Engineer: The target is the putative host cell surface-exposed lipoprotein Ltp-like HTH region domain-containing protein from Pseudomonadota.
Target sequence: MLSSCGEGTVDPQGSVAESGLGEASADTLAVGSVSPTEDAADAGGGANKLTFPQMNAVRSARQYLEMSGFSRAGLIQQLSSDAGDGYSVEDATVAVDSLGADWNQNAARSAQEYLEMMGFSCQGLVEQLSSDFGDRYTSEQAQYGARQAGVC
Starting binder sequence, our first baseline: MSEEKKKEKEEKREKIEKLLEELKKLMKEVKKSKREEGHDEILEKIDEIFDVAGLDGEKMKKYYEKIGPKLDPDIFVGQLKAIFKQV

Predicted starting complex, target first:
């Protein structure tokens, strides 16, 4: 089952101590290699280097993708929103774009997750997957996901 | 469909929408205050909403326990709204 993030797959503690660890961002998570602080990195840093906050955002993004399907825009929203993880939009964007994620396959996961909870018409599911107030996949990704899930 | 059935369905839908807004506010409050008992209150609200809809909320409660405490409340409630649109 590809999208078992919400249906009896894991215990309630899928992420341990999430409330206690969220505030200590990168301060307590020592990385084996020392990275310079990002104060100057965006001005002249190699585009391929990640700062400590960006590396931590990648780790967070991977954890979310292990638990549920997300669109690119939805994952950036989750990482950067004040009510979410609180990374800067810039750091969340760099992190999400570094993943190499297959957003079509994520749309299929999200479609299956919805269908495991409730029936949807083709149009209803595509609209939810591609809505700016929903899952925020592109129209092409939403259509792909709904086709792979079998409602279109 | 009788007019009485149509009115009852509309009232149920309005009640669900109100409860979803209450859930979103509760989730935002719990995230700010970091109250541990707040998660139990959220699960109870999810139960209440699913009971009004006549649906089994167990899968959604498991989903909340898995990812919901970390999830942006706007995203979580948006997913719930999609589910209840099909009712």
């Amino acid at each position: 089952m590809l999208s078992s993030c919400g249906e009896g797959t894991v215990d309630p503690q899928g992420s341990v101590a999430e409330s206690g660890l969220g505030e200590a961002s990168a301060d307590t998570l020592a990385v084996g290699s020392v990275s310079p602080t990002e104060d100057a990195a965006d001005a002249g840093g190699g585009a391929n280097k990640l700062t400590f906050p960006q590396m931590n955002a990648v780790r967070s993004a991977r954890q979310y993708l292990e638990m549920s399907g997300f669109s690119r825009a939805g994952l950036i929203q989750q990482l950067s929103s004040d009510a979410g993880d609180g990374y800067s939009v810039e750091d969340a964007t760099v992190a999400v774009d570094s993943l190499g994620a297959d957003w079509n396959q994520n749309a299929a996961r999200s479609a299956q997750e919805y269908l495991e909870m409730m029936g949807f018409s083709c149009q209803g599911l595509v609209e939810q997957l591609s809505s700016d107030f929903g899952d925020r996949y592109t129209s092409e990704q939403a259509q792909y996901g709904a086709r792979q899930a079998g409602v279109c | 469909m009788s007019e009485e059935k149509k009115k009852e369905k509309e009232e149920k839908r309005e009640k669900i929408e109100k409860l979803l807004e209450e859930l979103k506010k509760l989730m935002k409050e719990v995230k700010k205050s970091k109250r541990e008992e707040g998660h139990d209150e959220i699960l109870e609200k999810i139960d209440e909403i699913f009971d009004v809809a006549g649906l089994d909320g167990e899968k959604m409660k498991k989903y909340y326990e898995k990812i919901g405490p970390k999830l942006d409340p706007d995203i979580f409630v948006g997913q719930l709204k999609a589910i209840f649109k099909q009712v």
Every structure and every binding outcome discussed here is computed by a model, not measured. The first round changes one residue in the binder's helix 4: G78N. What happens?

Analyst: The mutation is predicted to stabilize the complex, so Asn78 joins the baseline. Gly78 only grazes the target's Gln128. The asparagine side chain instead hydrogen-bonds to the backbone of the target's Phe133. A likely reason is that glycine has no side chain to offer, while asparagine brings a polar one.

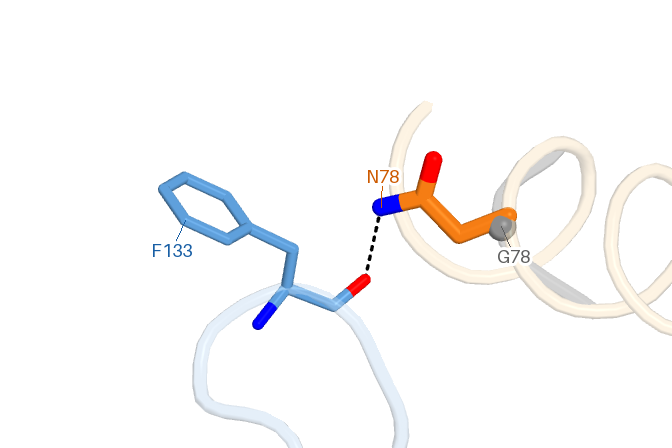
Close-up of G78N beside the target's Phe133, with the old side chain in gray, the new one in orange and the target in blue. Throughout, dashed lines are the polar contacts of just the one model drawn; a bond that most other predictions lack is treated as absent in the text.

Engineer: Next is K59A, in helix 3 of the binder. How does it compare?

Analyst: It is predicted to be harmless, with no real change in binding, and the baseline stays as it is. Lys59 hydrogen-bonds to the backbone of the target's Glu116. Ala59 loses that bond but rests against the target's Met117. One polar contact probably gives way to a small nonpolar one, with little net effect.

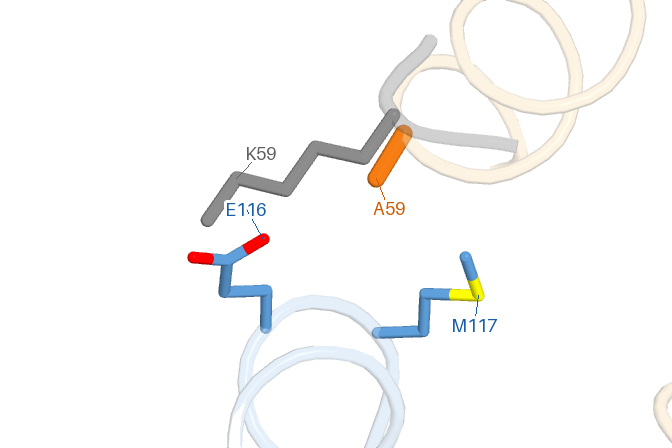
Close-up of K59A with the target's Glu116 and Met117.

Engineer: The third round combines M60K in helix 3 with K70F and L71I in the loop that follows. Does the set help or hurt?

Analyst: It is predicted to bind far worse, and none of the three is kept. Met60 sits against the target's Met117, which Lys60 hardly reaches. Leu71 covers the target's Phe70, but Ile71 makes only glancing contacts. Phe70 of the binder keeps one backbone hydrogen bond, to Gln78, and loses the one to Tyr64. Lys59 does gain a salt bridge with Glu116. A charged lysine facing nonpolar Met117 is a plausible part of the problem, but the three mutations can't be separated.

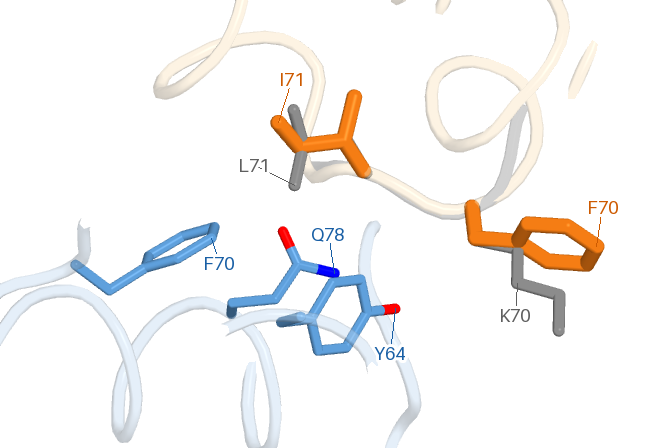
Close-up of K70F and L71I with the target's Tyr64, Phe70 and Gln78, the old binder laid onto the new pose.

Engineer: Now a single mutation in helix 3, I67D. What does the model say?

Analyst: I67D is predicted to destabilize the complex strongly, so Ile67 remains. Ile67 packs against the target's Tyr64, Met67 and Phe70; Asp67 holds on to Met67 alone. The pose shifts, and neighboring Tyr63 and Lys66 lose their contacts with Met117 and Met67. Here the blame falls on one residue: a negative charge probably suits this largely nonpolar patch badly.

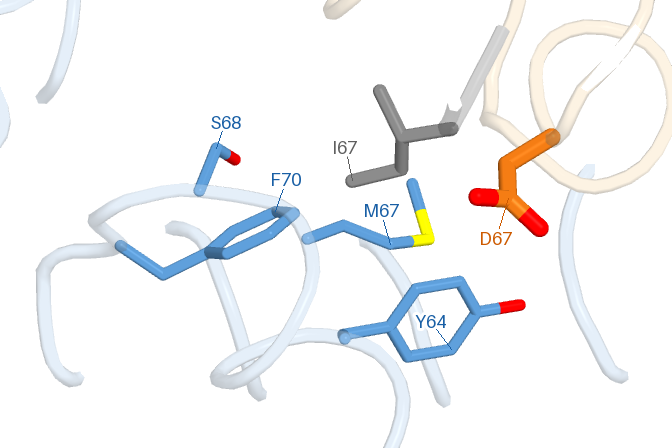
Close-up of I67D with the target's Tyr64, Met67, Ser68 and Phe70.

Engineer: What about I67F at the same position, which swaps in an aromatic ring?

Analyst: That is also predicted to be very harmful, and the baseline is unchanged. Phe67 still packs on Tyr64 and Met67 but trades the target's Phe70 for Ser68. Tyr63 leaves Met117, and Lys66 loses its hydrogen bond to the backbone of Met67. The larger ring probably fits the space less well than isoleucine, so being nonpolar is not enough here.

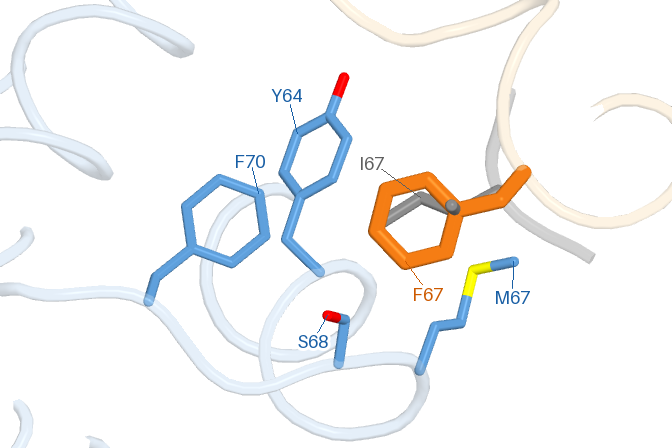
Close-up of I67F with the target's Tyr64, Met67, Ser68 and Phe70.

Engineer: The next pair is M60W in helix 3 and Q79N in helix 4. How does it fare?

Analyst: Much worse binding is predicted, and both mutations are dropped. Trp60 still packs on Met117, as Met60 does. Gln79 rests on the target's Tyr114, whereas the shorter Asn79 only skims it and a few neighbors. Elsewhere, Leu55 and Tyr63 lose their methionine contacts, and Asn78 loses its bond to Phe133. Tryptophan's bulk may disturb the surroundings, but the pair doesn't show which mutation does the damage.

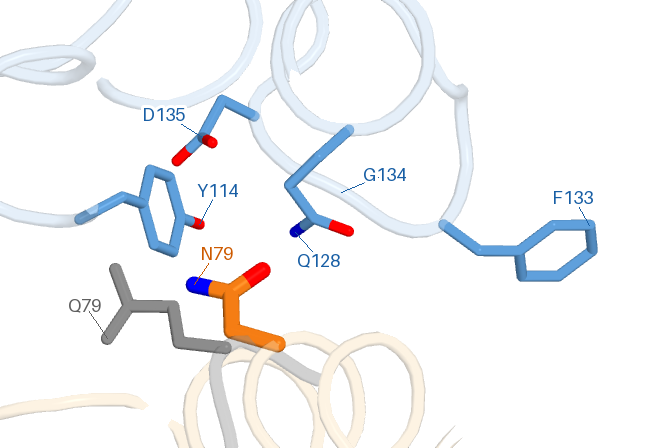
Close-up of Q79N with the target's Tyr114, Gln128, Phe133, Gly134 and Asp135.

Engineer: Another pair: I67L with Q79T. Is it any different?

Analyst: This pair is predicted to destabilize the complex by a wide margin, so the baseline holds. Leu67 keeps Tyr64 and Met67 but loses Phe70. Thr79 has only slight contact with Tyr114, probably because its side chain is shorter than glutamine's. The contacts alone don't divide the loss between the two.

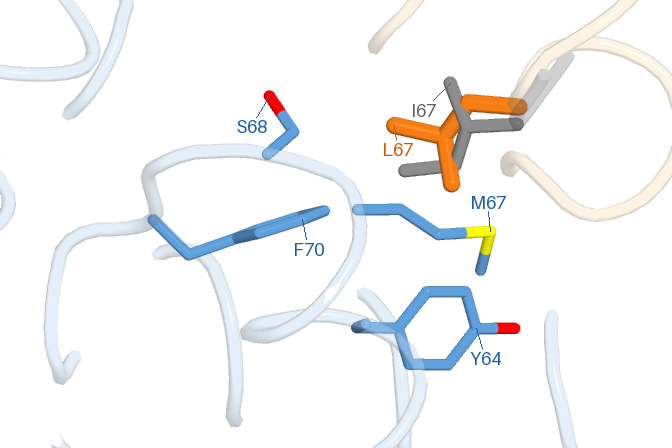
Close-up of I67L with the target's Tyr64, Met67, Ser68 and Phe70.

Engineer: I67L returns, this time with A82Q in helix 4 and V87Y at the binder's C-terminus. What is the verdict?

Analyst: The trio is predicted to bind worse, and nothing is carried forward. Leu67 again misses Phe70. Ala82 packs on the target's Phe120 and Gln128, while Gln82 touches its surroundings only lightly. Tyr87 does better locally, packing on Met118 and hydrogen-bonding to the backbone of Gly119. The pose also shifts, costing Asn78 its bond to Phe133. Polar Gln82 may suit Phe120 less well than alanine, though no single mutation can be blamed.

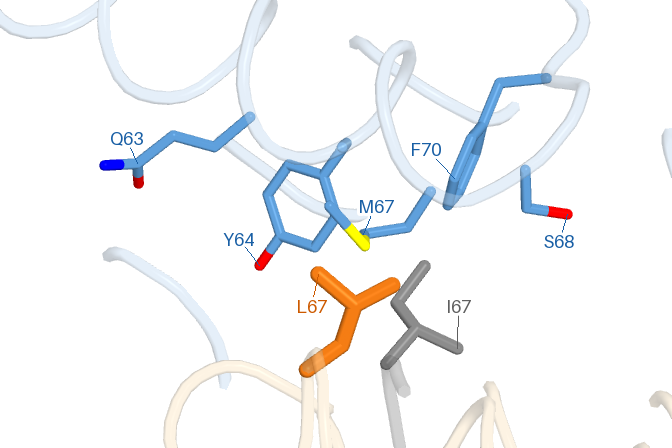
Close-up of I67L with the target's Gln63, Tyr64, Met67, Ser68 and Phe70.

Engineer: Next come D72N, in the loop before helix 4, and Q86E, near the end of that helix. What changes?

Analyst: Together they are predicted to be very harmful, and the baseline keeps Asp72 and Gln86. Asn72 retains the hydrogen bonds to the target's Gln78 and Ser81. Gln86 packs on Met118 and Phe120, but Glu86 has no lasting contact. Its negative charge may be a poor match for those nonpolar residues. Even so, the loss of Asp72's own charge can't be ruled out as a cause.

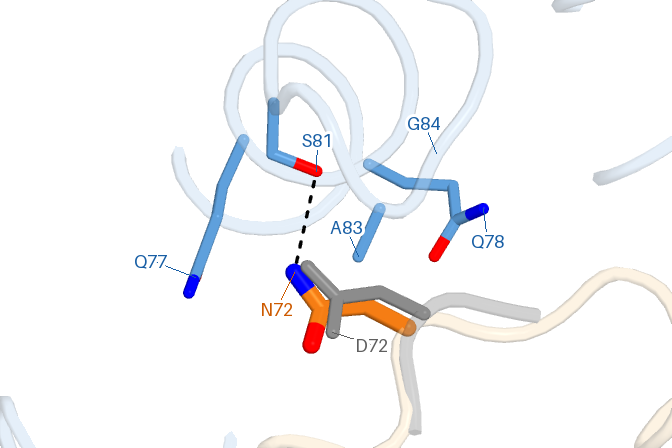
Close-up of D72N with the target's Gln77, Gln78, Ser81, Ala83 and Gly84.

Engineer: K70D in the loop and I83R in helix 4 are tried together. Better or worse?

Analyst: Far worse, as predicted, so both are left out. Asp70 keeps all of Lys70's contacts with Tyr64 and Gln78. Arg83 still packs on Met117 and Met118 and adds Tyr114. Around them, however, Leu55, Met60 and Gln79 lose their packing. A long, charged arginine in a mostly nonpolar area may push those neighbors away, but the reversed charge at position 70 could matter too.

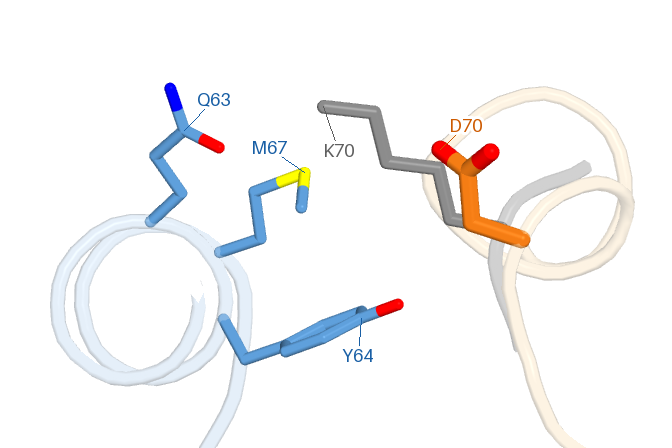
Close-up of K70D with the target's Gln63, Tyr64 and Met67.

Engineer: E11K, in helix 1, is paired with N78G, which puts the original glycine back. What is the result?

Analyst: The pair is predicted to be harmful, and Asn78 stays in the baseline. Position 11 has no steady target contact with either residue. Gly78 gives up the side-chain hydrogen bond to Phe133's backbone, and Lys70 loses its backbone bond to Tyr64. Losing asparagine's polar group is the likelier cause, in line with the first round, but E11K isn't tested alone.

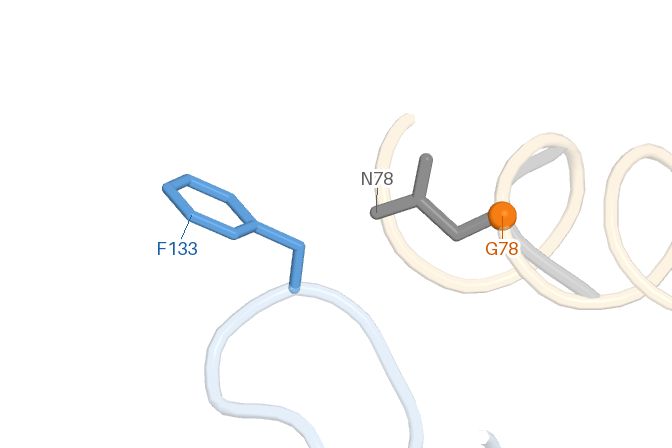
Close-up of N78G with the target's Phe133.

Engineer: Helix 4 again, with Q79P and A82V together. Where does that leave us?

Analyst: With a new baseline: the pair is predicted to stabilize the complex, and both mutations are kept. Gln79's packing on Tyr114 is replaced by Pro79's packing on Gly134 and a backbone hydrogen bond to Gln128. Val82 keeps Gln128 and swaps Phe120 for Ser131. Leu71 also gains Tyr64 and Gln78. There are costs, including Asn78's bond to Phe133. Valine's larger nonpolar surface may help, but the two contributions aren't separated.

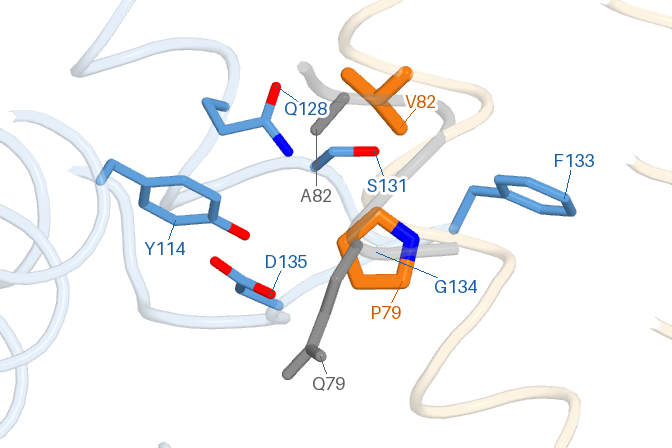
Close-up of Q79P and A82V with the target's Tyr114, Gln128, Ser131, Phe133, Gly134 and Asp135, the old binder laid onto the new pose.

Engineer: On that baseline, K59F and M60I in helix 3 are joined by I83M in helix 4. How do they do?

Analyst: The trio is predicted to bind better and becomes the baseline. Lys59 packs on Glu116 and Met117; Phe59 keeps both and adds Glu113. Ile60 stays on Met117, as Met60 did. Met83 holds Tyr114, Met118 and Phe120 and gains Met117, while the binder's Phe50 now reaches Met117 as well. More nonpolar surface around the target's methionines is a reasonable explanation, with the credit shared among all three.

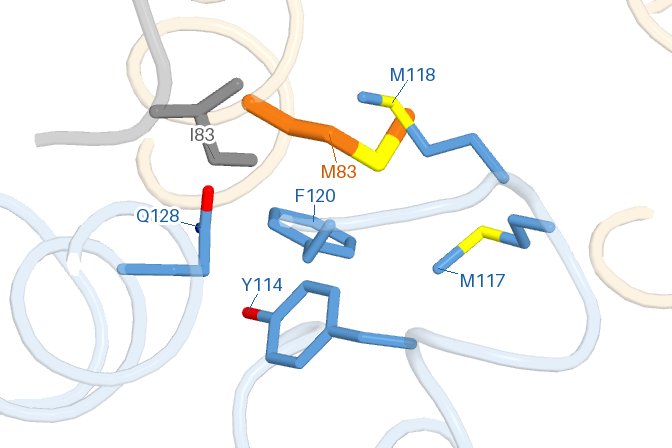
Close-up of I83M with the target's Tyr114, Met117, Met118, Phe120 and Gln128.

Engineer: The next set is E36D in helix 2, I60M in helix 3 and L80P in helix 4. What does it do?

Analyst: It is predicted to destabilize the complex severely, so the baseline stands. The model finds no placement it trusts, which leaves no new contacts to interpret. Before the change, Glu36 has no steady contact, Ile60 packs on Met117 and Leu80 only brushes it. Proline can disrupt a helix, which makes L80P a suspect, but Pro79 is accepted right next to it, so the cause remains open.

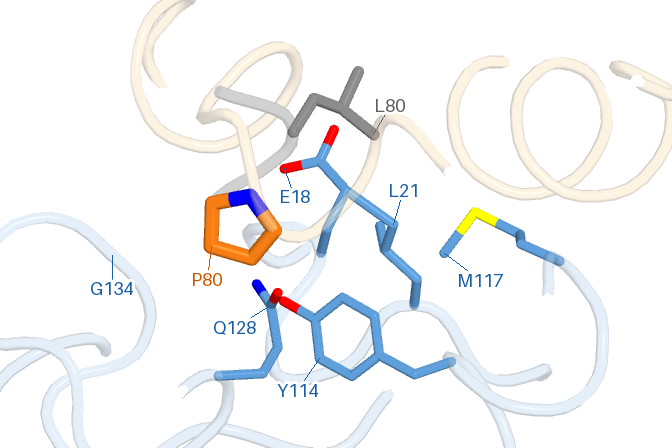
Close-up of L80P with the target's Glu18, Leu21, Tyr114, Met117, Gln128 and Gly134, the variant laid onto the earlier design's pose.

Engineer: Now G68S and L71P in the loop, plus I75L in helix 4. Does the model favor them?

Analyst: No, they are predicted to be harmful, and all three are discarded. Leu71 packs on the target's Tyr64, Phe70 and Gln78, but Pro71 makes only weak contacts. Leu75 keeps Ile75's packing on Gln77 and Gln78, and Ser68 of the binder adds little. The pose shifts too, and Tyr63 loses its hydrogen bond to the target's Ser68. Proline's smaller nonpolar side chain probably covers less of the patch, though the set doesn't prove it.

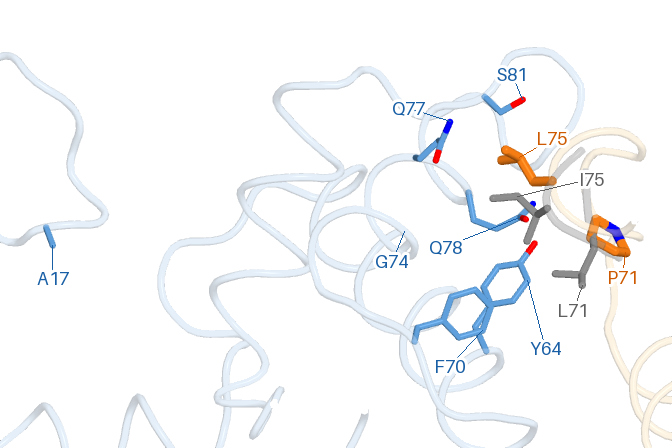
Close-up of L71P and I75L with the target's Ala17, Tyr64, Phe70, Gly74, Gln77, Gln78 and Ser81.

Engineer: K66I, at the end of helix 3, goes in with K70N. Any effect?

Analyst: Essentially none: the pair is predicted to be harmless, and the baseline keeps both lysines. Ile66 still packs on the target's Met67 but can't make Lys66's hydrogen bond to its backbone. Asn70 repeats Lys70's contacts with Tyr64 and Gln78. Ile75 and Pro79 each pick up a contact as the pose shifts, which may offset the lost bond.

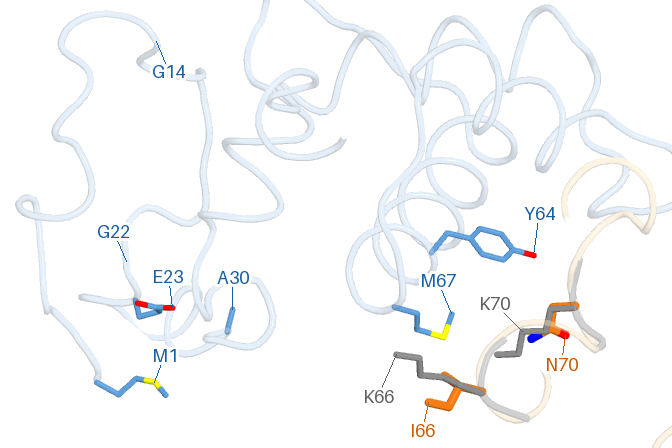
Close-up of K66I and K70N with the target's Met1, Gly14, Gly22, Glu23, Ala30, Tyr64 and Met67.

Engineer: And Y64F in helix 3 with L71F in the loop?

Analyst: This combination is predicted to bind worse, so Tyr64 and Leu71 stay in the binder. Position 64 of the binder has no steady contact before or after. Phe71 packs on the same target residues as Leu71, yet Ile67 loses Tyr64 and Phe70. The bulkier ring may crowd Ile67 out, but Y64F can't be excluded.

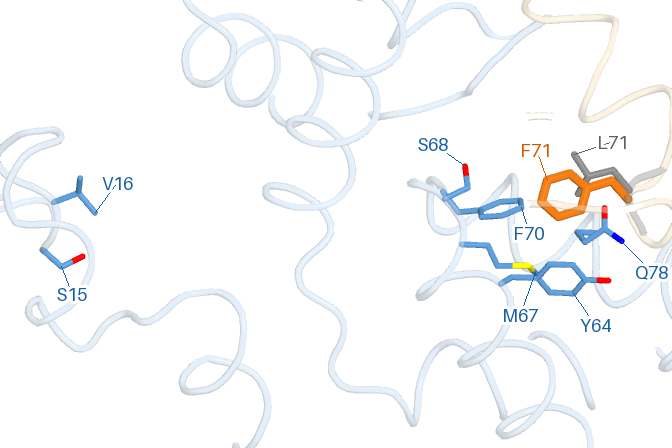
Close-up of L71F with the target's Ser15, Val16, Tyr64, Met67, Ser68, Phe70 and Gln78.

Engineer: Which design comes out on top overall?

Analyst: The baseline set by K59F + M60I + I83M, which also carries G78N, Q79P and A82V. It is predicted to bind far better than the starting design.
Final binder sequence: MSEEKKKEKEEKREKIEKLLEELKKLMKEVKKSKREEGHDEILEKIDEIFDVAGLDGEFIKKYYEKIGPKLDPDIFVNPLKVMFKQV

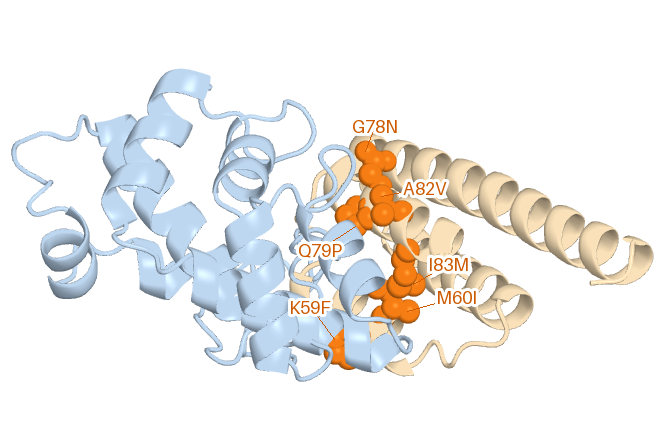
The whole final complex, with the target in pale blue, the binder in pale orange and the side chains that differ from the start as orange spheres.

Engineer: So what does this target want from a binder?

Analyst: The predictions favor a nonpolar core with a few well-placed polar contacts. Position 67 is the clearest case. Isoleucine fits against Tyr64, Met67 and Phe70, aspartate and phenylalanine each fail alone, and leucine appears only in losing sets. Leucine at 71 serves the same patch; isoleucine, proline and phenylalanine there all come in losing combinations.

Around the target's Met117 and Met118, the model favors nonpolar side chains at 59, 60 and 83, with Phe59, Ile60 and Met83 succeeding as a group. Lysine at 60 and arginine at 83 are best avoided, though neither is tested alone. Position 59 also tolerates alanine.

On helix 4, Asn78 is supported by its own round, while Pro79 and Val82 are supported only as a pair. Asp72 and Gln86 are worth keeping, since changing both is costly. Positions 66 and 70 look more forgiving, at least for isoleucine and asparagine together. Proline at 80 is a risk, not a proven fault.